Mutating a nanobody against a DNA-binding protein

The target is a DNA-binding protein, or possibly one domain of it: MGIMQFSITLEGDTPPQILLGQNLGGAIVTKLEQVKQELVSAAELAKVYNLSVTTIREKLVSINQGTGGKHMYDPERARQILTKKDANKRGRKRAN

The starting nanobody, numbered sequentially rather than by an antibody scheme: EVQLVESGGGLVQAGGSLRLSCVASGITDPLDYGAWYRQPPGNERDWVATIDRRGTKYADSVKGRFTVSRDNAKNTLYLQMNSLEPEDTATYYCWDEDYDIWGQGTLVTVSS

The predicted pose of the binder on its target:
Amino acid sequence: MGIMQFSITLEGDTPPQILLGQNLGGAIVTKLEQVKQELVSAAELAKVYNLSVTTIREKLVSINQGTGGKHMYDPERARQILTKKDANKRGRKRAN
Amino acid sequence: EVQLVESGGGLVQAGGSLRLSCVASGITDPLDYGAWYRQPPGNERDWVATIDRRGTKYADSVKGRFTVSRDNAKNTLYLQMNSLEPEDTATYYCWDEDYDIWGQGTLVTVSS
């Protein structure tokens, strides 16, 4: 019988208080790494989701992380918002 | 083919003024979300100003001195720069977010 390995993703404002070698729920922590997030532009998302750049900016206003004049977004959060079912928002009249 | 071309840069003494132009071609509705950036010598490109249909925004370092405007009939974005300081020395770039295109830049040098 082999040893199973598991992976978890943690989110927070500060590093988790977890140590290598710590027993966590019966498992031993063997690896702890900070996941680096790459941000994506409004233009990139517009291409991926076949939406106008204006629509991207409108739908993602709450998650813009850009600090200059350029809009930048976390791709996973963007995916969650852009793939939610909302028939009123994604109606047949979208041309832009 | 889509192009942005900046012009109007040059050498000016501190306290002076310049007006930059960015002419867009090959696009029917260019610069809907348009911006000016600048790259000081040996440094990264910094945001300066943005204009869209809702209004204008400015970097703190240029507020009250720079004004961005747009002439839709000419497909042109302007940056009026007043009270110039030596730290405004940079290559200035125009950018269109919808098309994700940059101009080639125009150099502004402000001497003491």

All structures and binding outcomes here are computed estimates, and none has been measured.

Q: Trial 1 gives the binder alanine in place of Asp98, which rests against target Val53 and forms a salt bridge with Arg57, and serine in place of Asp100, which grazes Ala43 and Lys70. Where does predicted binding stand relative to the reference, for now the starting design?

A: Far behind, with no reliable pose to inspect. Removing negative charge near the target's arginine and lysine is a plausible cause.

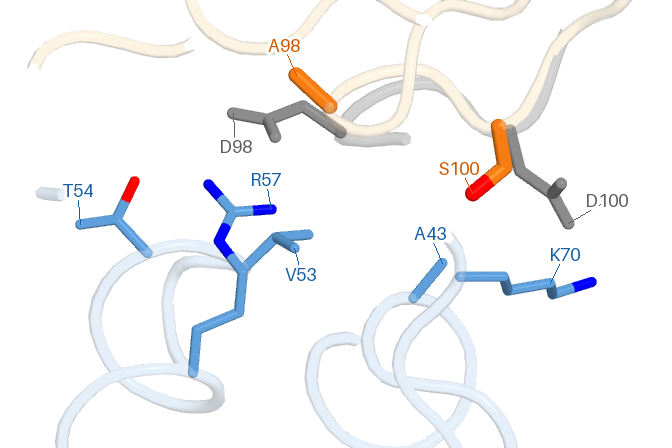
Ala98 and Ser100 overlaid on the reference pose near target Val53, Arg57 and Lys70, with old side chains gray, new ones orange and target residues blue. These views use one predicted model apiece and draw its polar contacts as dashes; only those that persist from model to model count as bonds in the text.

Q: Trial 2 puts threonine in place of Asp32, which brushes target Thr54 and Arg57, and phenylalanine in place of Tyr33, which lies against Arg57, Gly69 and His71 and hydrogen-bonds to Gly69's backbone. Does this tend to improve or spoil predicted binding?

A: It tends to spoil it badly, leaving the placement uncertain. Phenylalanine keeps the ring but lacks the hydroxyl, so that hydrogen bond may matter.

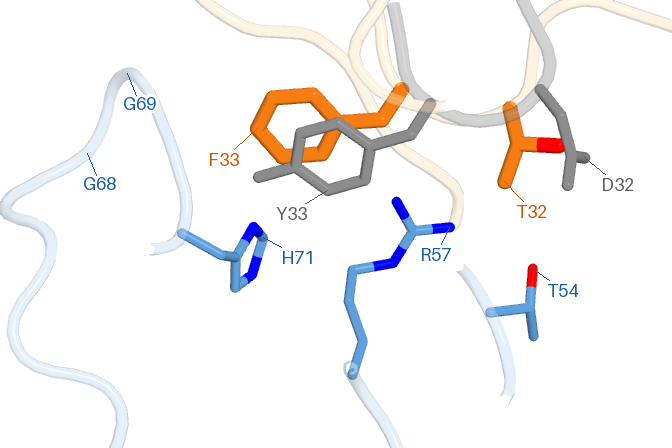
Thr32 and Phe33 near target Thr54, Arg57, Gly69 and His71.

Q: Trial 3 has glutamate in place of Trp95, which leans on target Lys70, and glutamine in place of Asp98, Arg57's partner. Is it a predicted upgrade or downgrade?

A: A steep downgrade, without a dependable pose. Glutamate could attract lysine but probably cannot replace tryptophan's broad surface, and neutral glutamine cannot form a salt bridge.

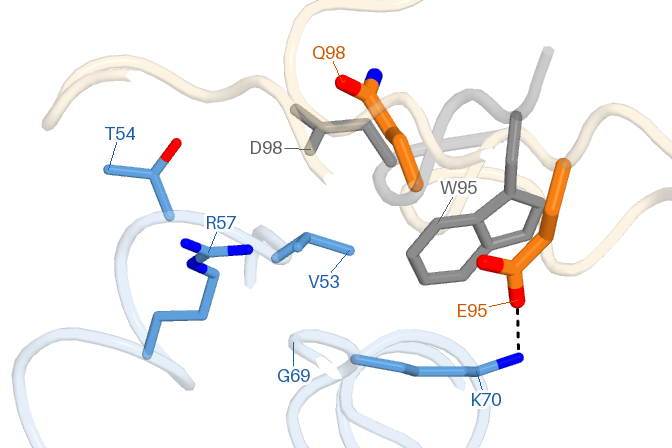
Glu95 and Gln98 near target Val53, Arg57 and Lys70.

Q: Trial 4 uses leucine in place of Tyr33, the ring beside target Gly69, and threonine in place of the binder's Arg54, which has no stable contact. Is the binder predicted to stick better?

A: No, much worse, and no clear pose emerges. Leucine offers neither ring nor hydroxyl, making it the likelier culprit.

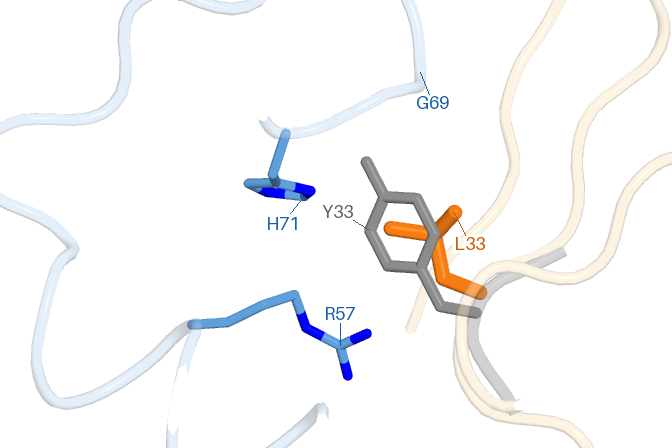
Leu33 near target Arg57, Gly69 and His71.

Q: Trial 5 changes the same binder residues, with phenylalanine in place of Tyr33 and glycine in place of Arg54. Can this be regarded as beneficial for predicted binding?

A: No, it is strongly detrimental, and the complex is poorly defined. Phe33 has now lost with different partners, which points toward the hydroxyl without proving its role.

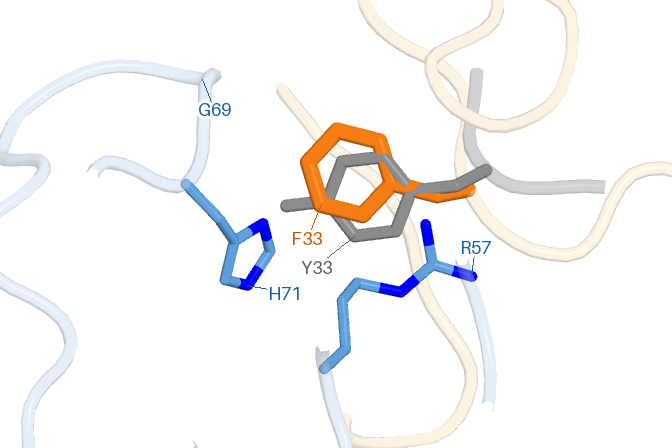
Phe33 near target Arg57, Gly69 and His71.

Q: Trial 6 places proline at Gly34 and arginine at Tyr99, binder positions that make no lasting contact. Where does it stand against the reference in predicted binding?

A: Far behind, with no trustworthy pose. Contacts do not explain this, though proline might distort the backbone next to Tyr33, and arginine adds positive charge beside the binder's acidic residues.

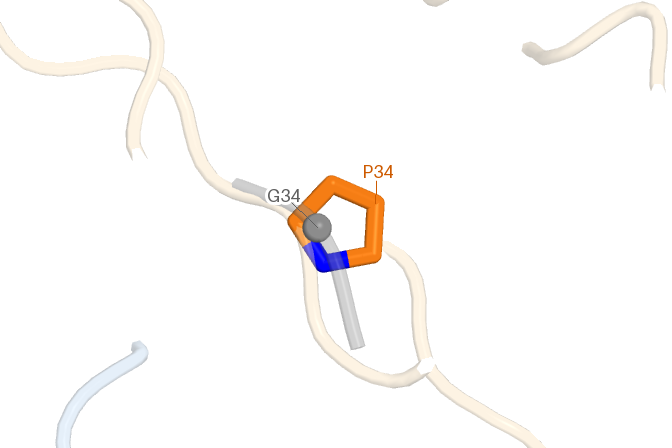
Pro34, with no target residue close enough to draw.

Q: Trial 7 has isoleucine in place of Thr50, which skims target Gly69, and aspartate in place of Glu97, which forms a salt bridge with Arg57, nestles against His71 and hydrogen-bonds to its side chain and backbone. Does predicted binding tend to improve or suffer?

A: It suffers greatly, and the pose is unresolved. Aspartate keeps the charge but is one carbon shorter, perhaps too short to reach both partners.

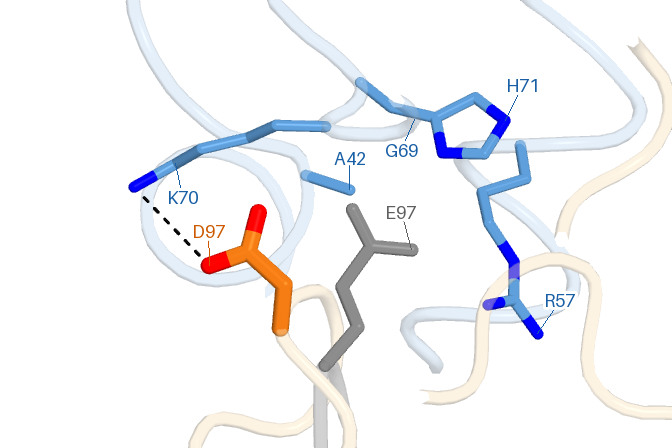
Asp97 near target Arg57, Lys70 and His71.

Q: Trial 8 swaps the binder's acids that pair with target Arg57: aspartate in place of Glu97 and glutamate in place of Asp98. Is that an upgrade or a downgrade in predicted binding?

A: A large downgrade, with no convincing pose. Net charge is unchanged, so the exact placement of each carboxylate seems to count.

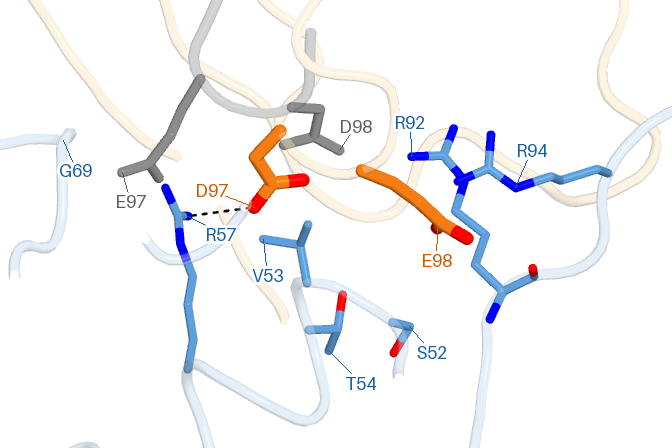
Asp97 and Glu98 with target Val53, Arg57, Arg92 and Arg94.

Q: Trial 9 puts lysine in place of Asp32, at the edge of target Thr54 and Arg57, and threonine in place of Glu97, which holds Arg57 and His71. Should the binder stick better?

A: No, predicted binding is far worse and the placement unreliable. Two acids near Arg57 disappear, and the lysine may repel it.

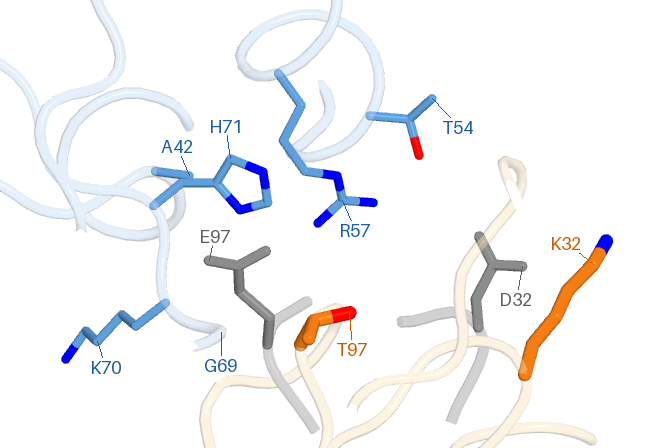
Lys32 and Thr97 overlaid on the reference pose near target Thr54, Arg57 and His71.

Q: Trial 10 has glutamate in place of Asp32, which brushes target Thr54 and Arg57, and asparagine in place of Thr50, which skims Gly69. Is this predicted to be beneficial?

A: Yes, and the variant becomes the reference, carrying both mutations forward. Glu32 hydrogen-bonds to target Thr54, in a helix, while Asn50 still only skims Gly69. The longer acid's reach may explain the gain, though neither mutation is tested alone.

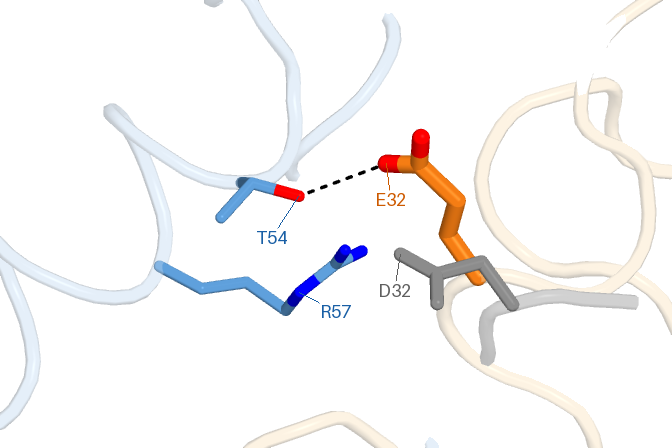
Glu32 near target Thr54 and Arg57.

Q: Trial 11 uses asparagine in place of Tyr33 and glutamate in place of Trp95, aromatics that lie along the target's loop from Gly69 to His71. Where does predicted binding stand?

A: Far behind the new reference, with no settled pose. Smaller polar side chains probably leave that loop poorly covered.

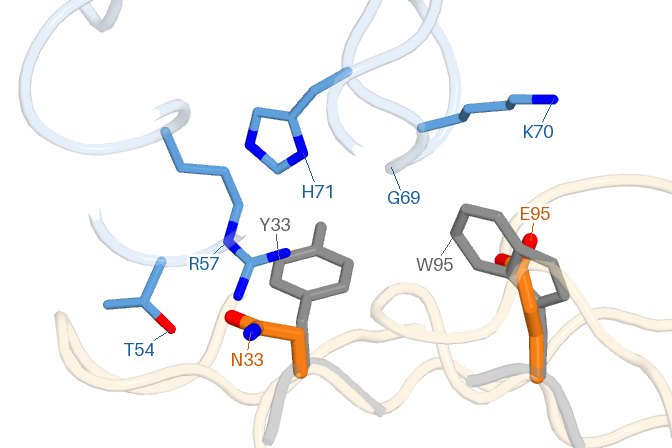
Asn33 and Glu95 overlaid on the reference pose near target Arg57, Gly69, Lys70 and His71.

Q: Trial 12 puts glutamine in place of both Glu32, bonded to target Thr54, and Glu97, bonded to Arg57 and His71. Does that tend to improve or spoil predicted binding?

A: It tends to spoil it severely, and the pose is in doubt. Glutamine has glutamate's length and can hydrogen-bond, so charge probably matters at one or both positions.

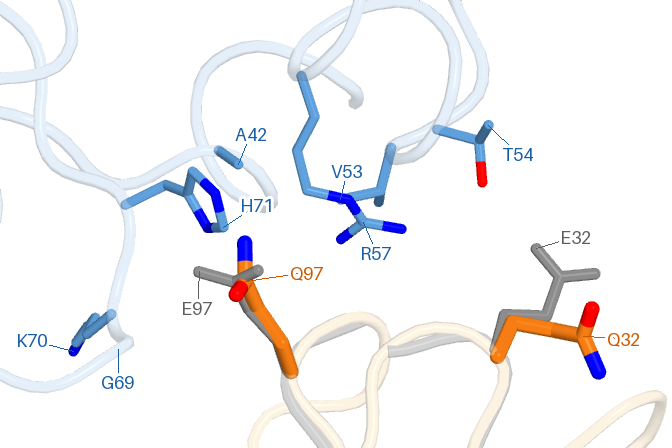
Gln32 and Gln97 overlaid on the reference pose near target Thr54, Arg57 and His71.

Q: Trial 13 has threonine in place of the binder's Arg54, now grazing target Val61, and alanine in place of Glu97, the partner of Arg57 and His71. Is it a predicted upgrade or downgrade?

A: A heavy downgrade, lacking a credible pose. Alanine can make none of Glu97's polar contacts, likely the greater loss.

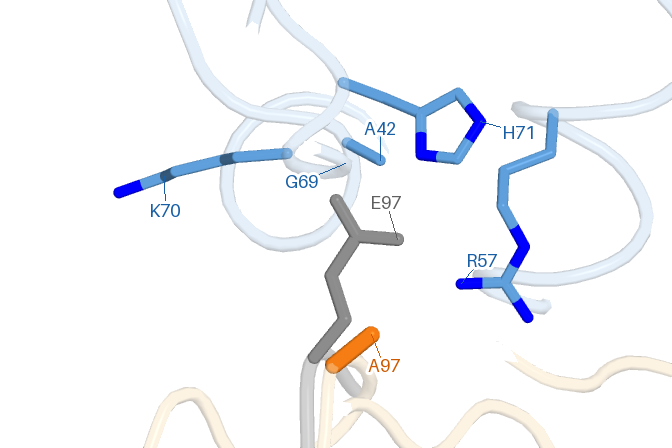
Ala97 overlaid on the reference pose near target Arg57 and His71.

Q: Trial 14 puts lysine in place of Tyr33 and tryptophan in place of Asp98, both of which touch target Arg57. Is the binder expected to stick better?

A: No, far worse, with its position uncertain. Arg57 would gain a like-charged neighbor and see a small acid replaced by a bulky ring, and either could hurt.

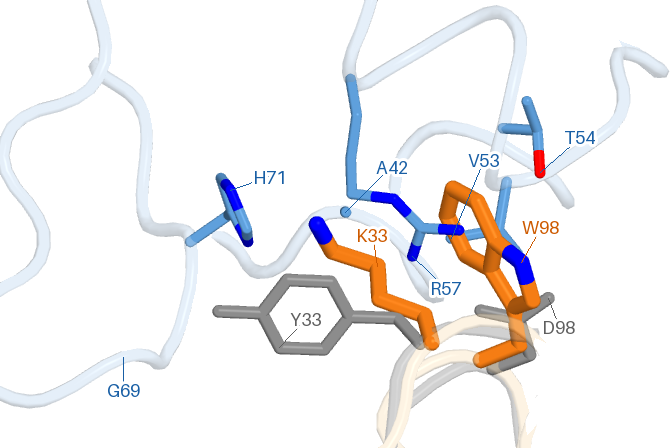
Lys33 and Trp98 overlaid on the reference pose near target Val53, Arg57 and Gly69.

Q: Trial 15 has valine in place of Gly34 and glutamate in place of Asp100, neither of which holds a steady contact in the current reference. Can this be regarded as beneficial for predicted binding?

A: Yes, and both mutations join the reference. Glu100 hydrogen-bonds to target Ser41 and rests against Ala43, while Val34 makes no lasting contact. Extra reach again seems useful, though valine could contribute by steadying the binder.

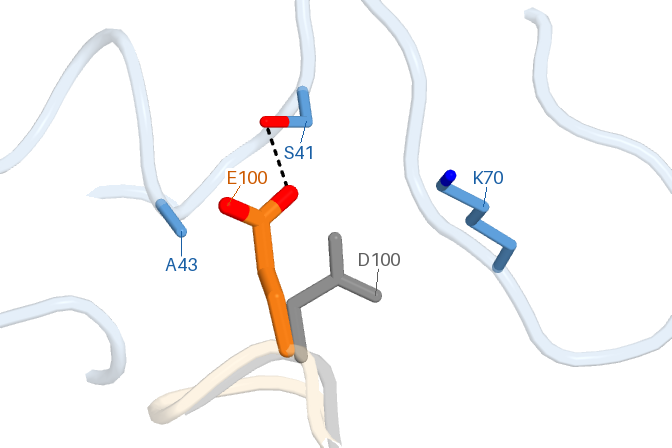
Glu100 near target Ser41, Ala43 and Lys70.

Q: Trial 16 uses glutamine in place of Glu97, which engages target Arg57 and His71, and leucine in place of Glu100, which meets Ser41 and Ala43. Where does it stand in predicted binding?

A: Far behind the reference, with no firm pose. The likely costs are Glu97's salt bridge and the bond to Ser41, which leucine's side chain cannot make.

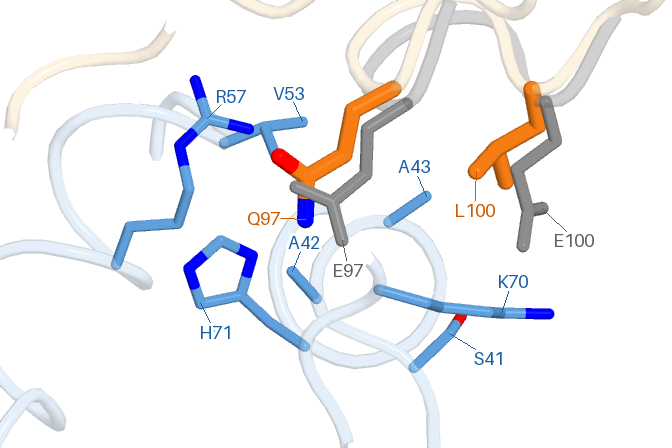
Gln97 and Leu100 overlaid on the reference pose near target Ser41, Ala43, Arg57 and His71.

Q: Trial 17 puts aspartate in place of Glu97 and glutamate in place of Asp98, Arg57's partners, this time in the updated reference. Does predicted binding tend to improve or suffer?

A: It suffers greatly, again without a reliable pose. The gains elsewhere apparently do not loosen the geometry needed around target Arg57.

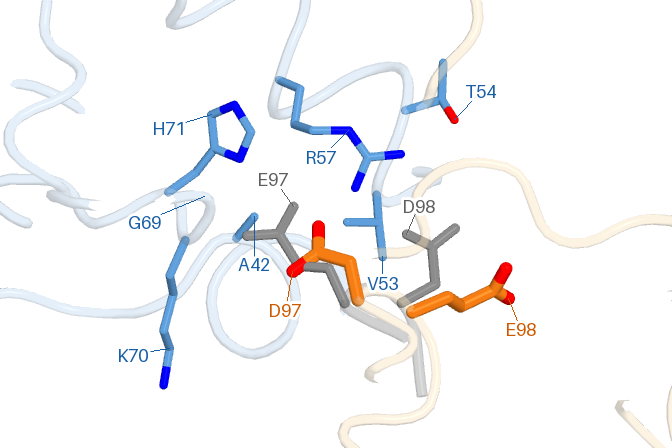
Asp97 and Glu98 overlaid on the reference pose near target Val53, Arg57 and His71.

The best design is the trial 15 variant, carrying Glu32, Val34, Asn50 and Glu100. Its predicted binding is far better than the start's, though its modelled interface is only moderately certain.

Its sequence is: EVQLVESGGGLVQAGGSLRLSCVASGITDPLEYVAWYRQPPGNERDWVANIDRRGTKYADSVKGRFTVSRDNAKNTLYLQMNSLEPEDTATYYCWDEDYEIWGQGTLVTVSS

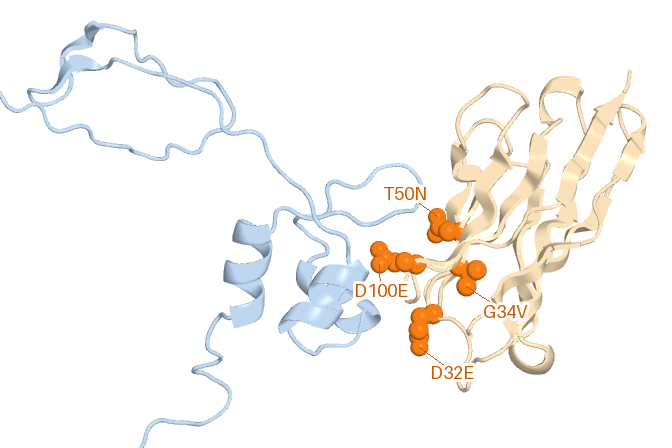
The final complex, with the target pale blue, the binder pale orange and side chains that differ from the start as orange spheres.

So what does this target want? Mutations always come in pairs here, so each position's role is an inference. The predictions favor precisely placed acids in CDR3: Glu97 for target Arg57 and His71, and Asp98 for Arg57 and Val53. They also favor aromatics along the target's loop: Tyr33, with its hydroxyl, at Gly69, Trp95 at Lys70, and the never-mutated framework Trp47 over Gly68 and Gly69.

At the edges, the predictions favor glutamate over aspartate. The binder's Glu100 reaches target Ser41 and Ala43, and Glu32 accompanies an earlier gain, although its bond to Thr54 is not among the final model's main contacts. They argue against neutralizing or resizing the central acids, replacing Tyr33 or Trp95, and bringing positive charge near target Arg57.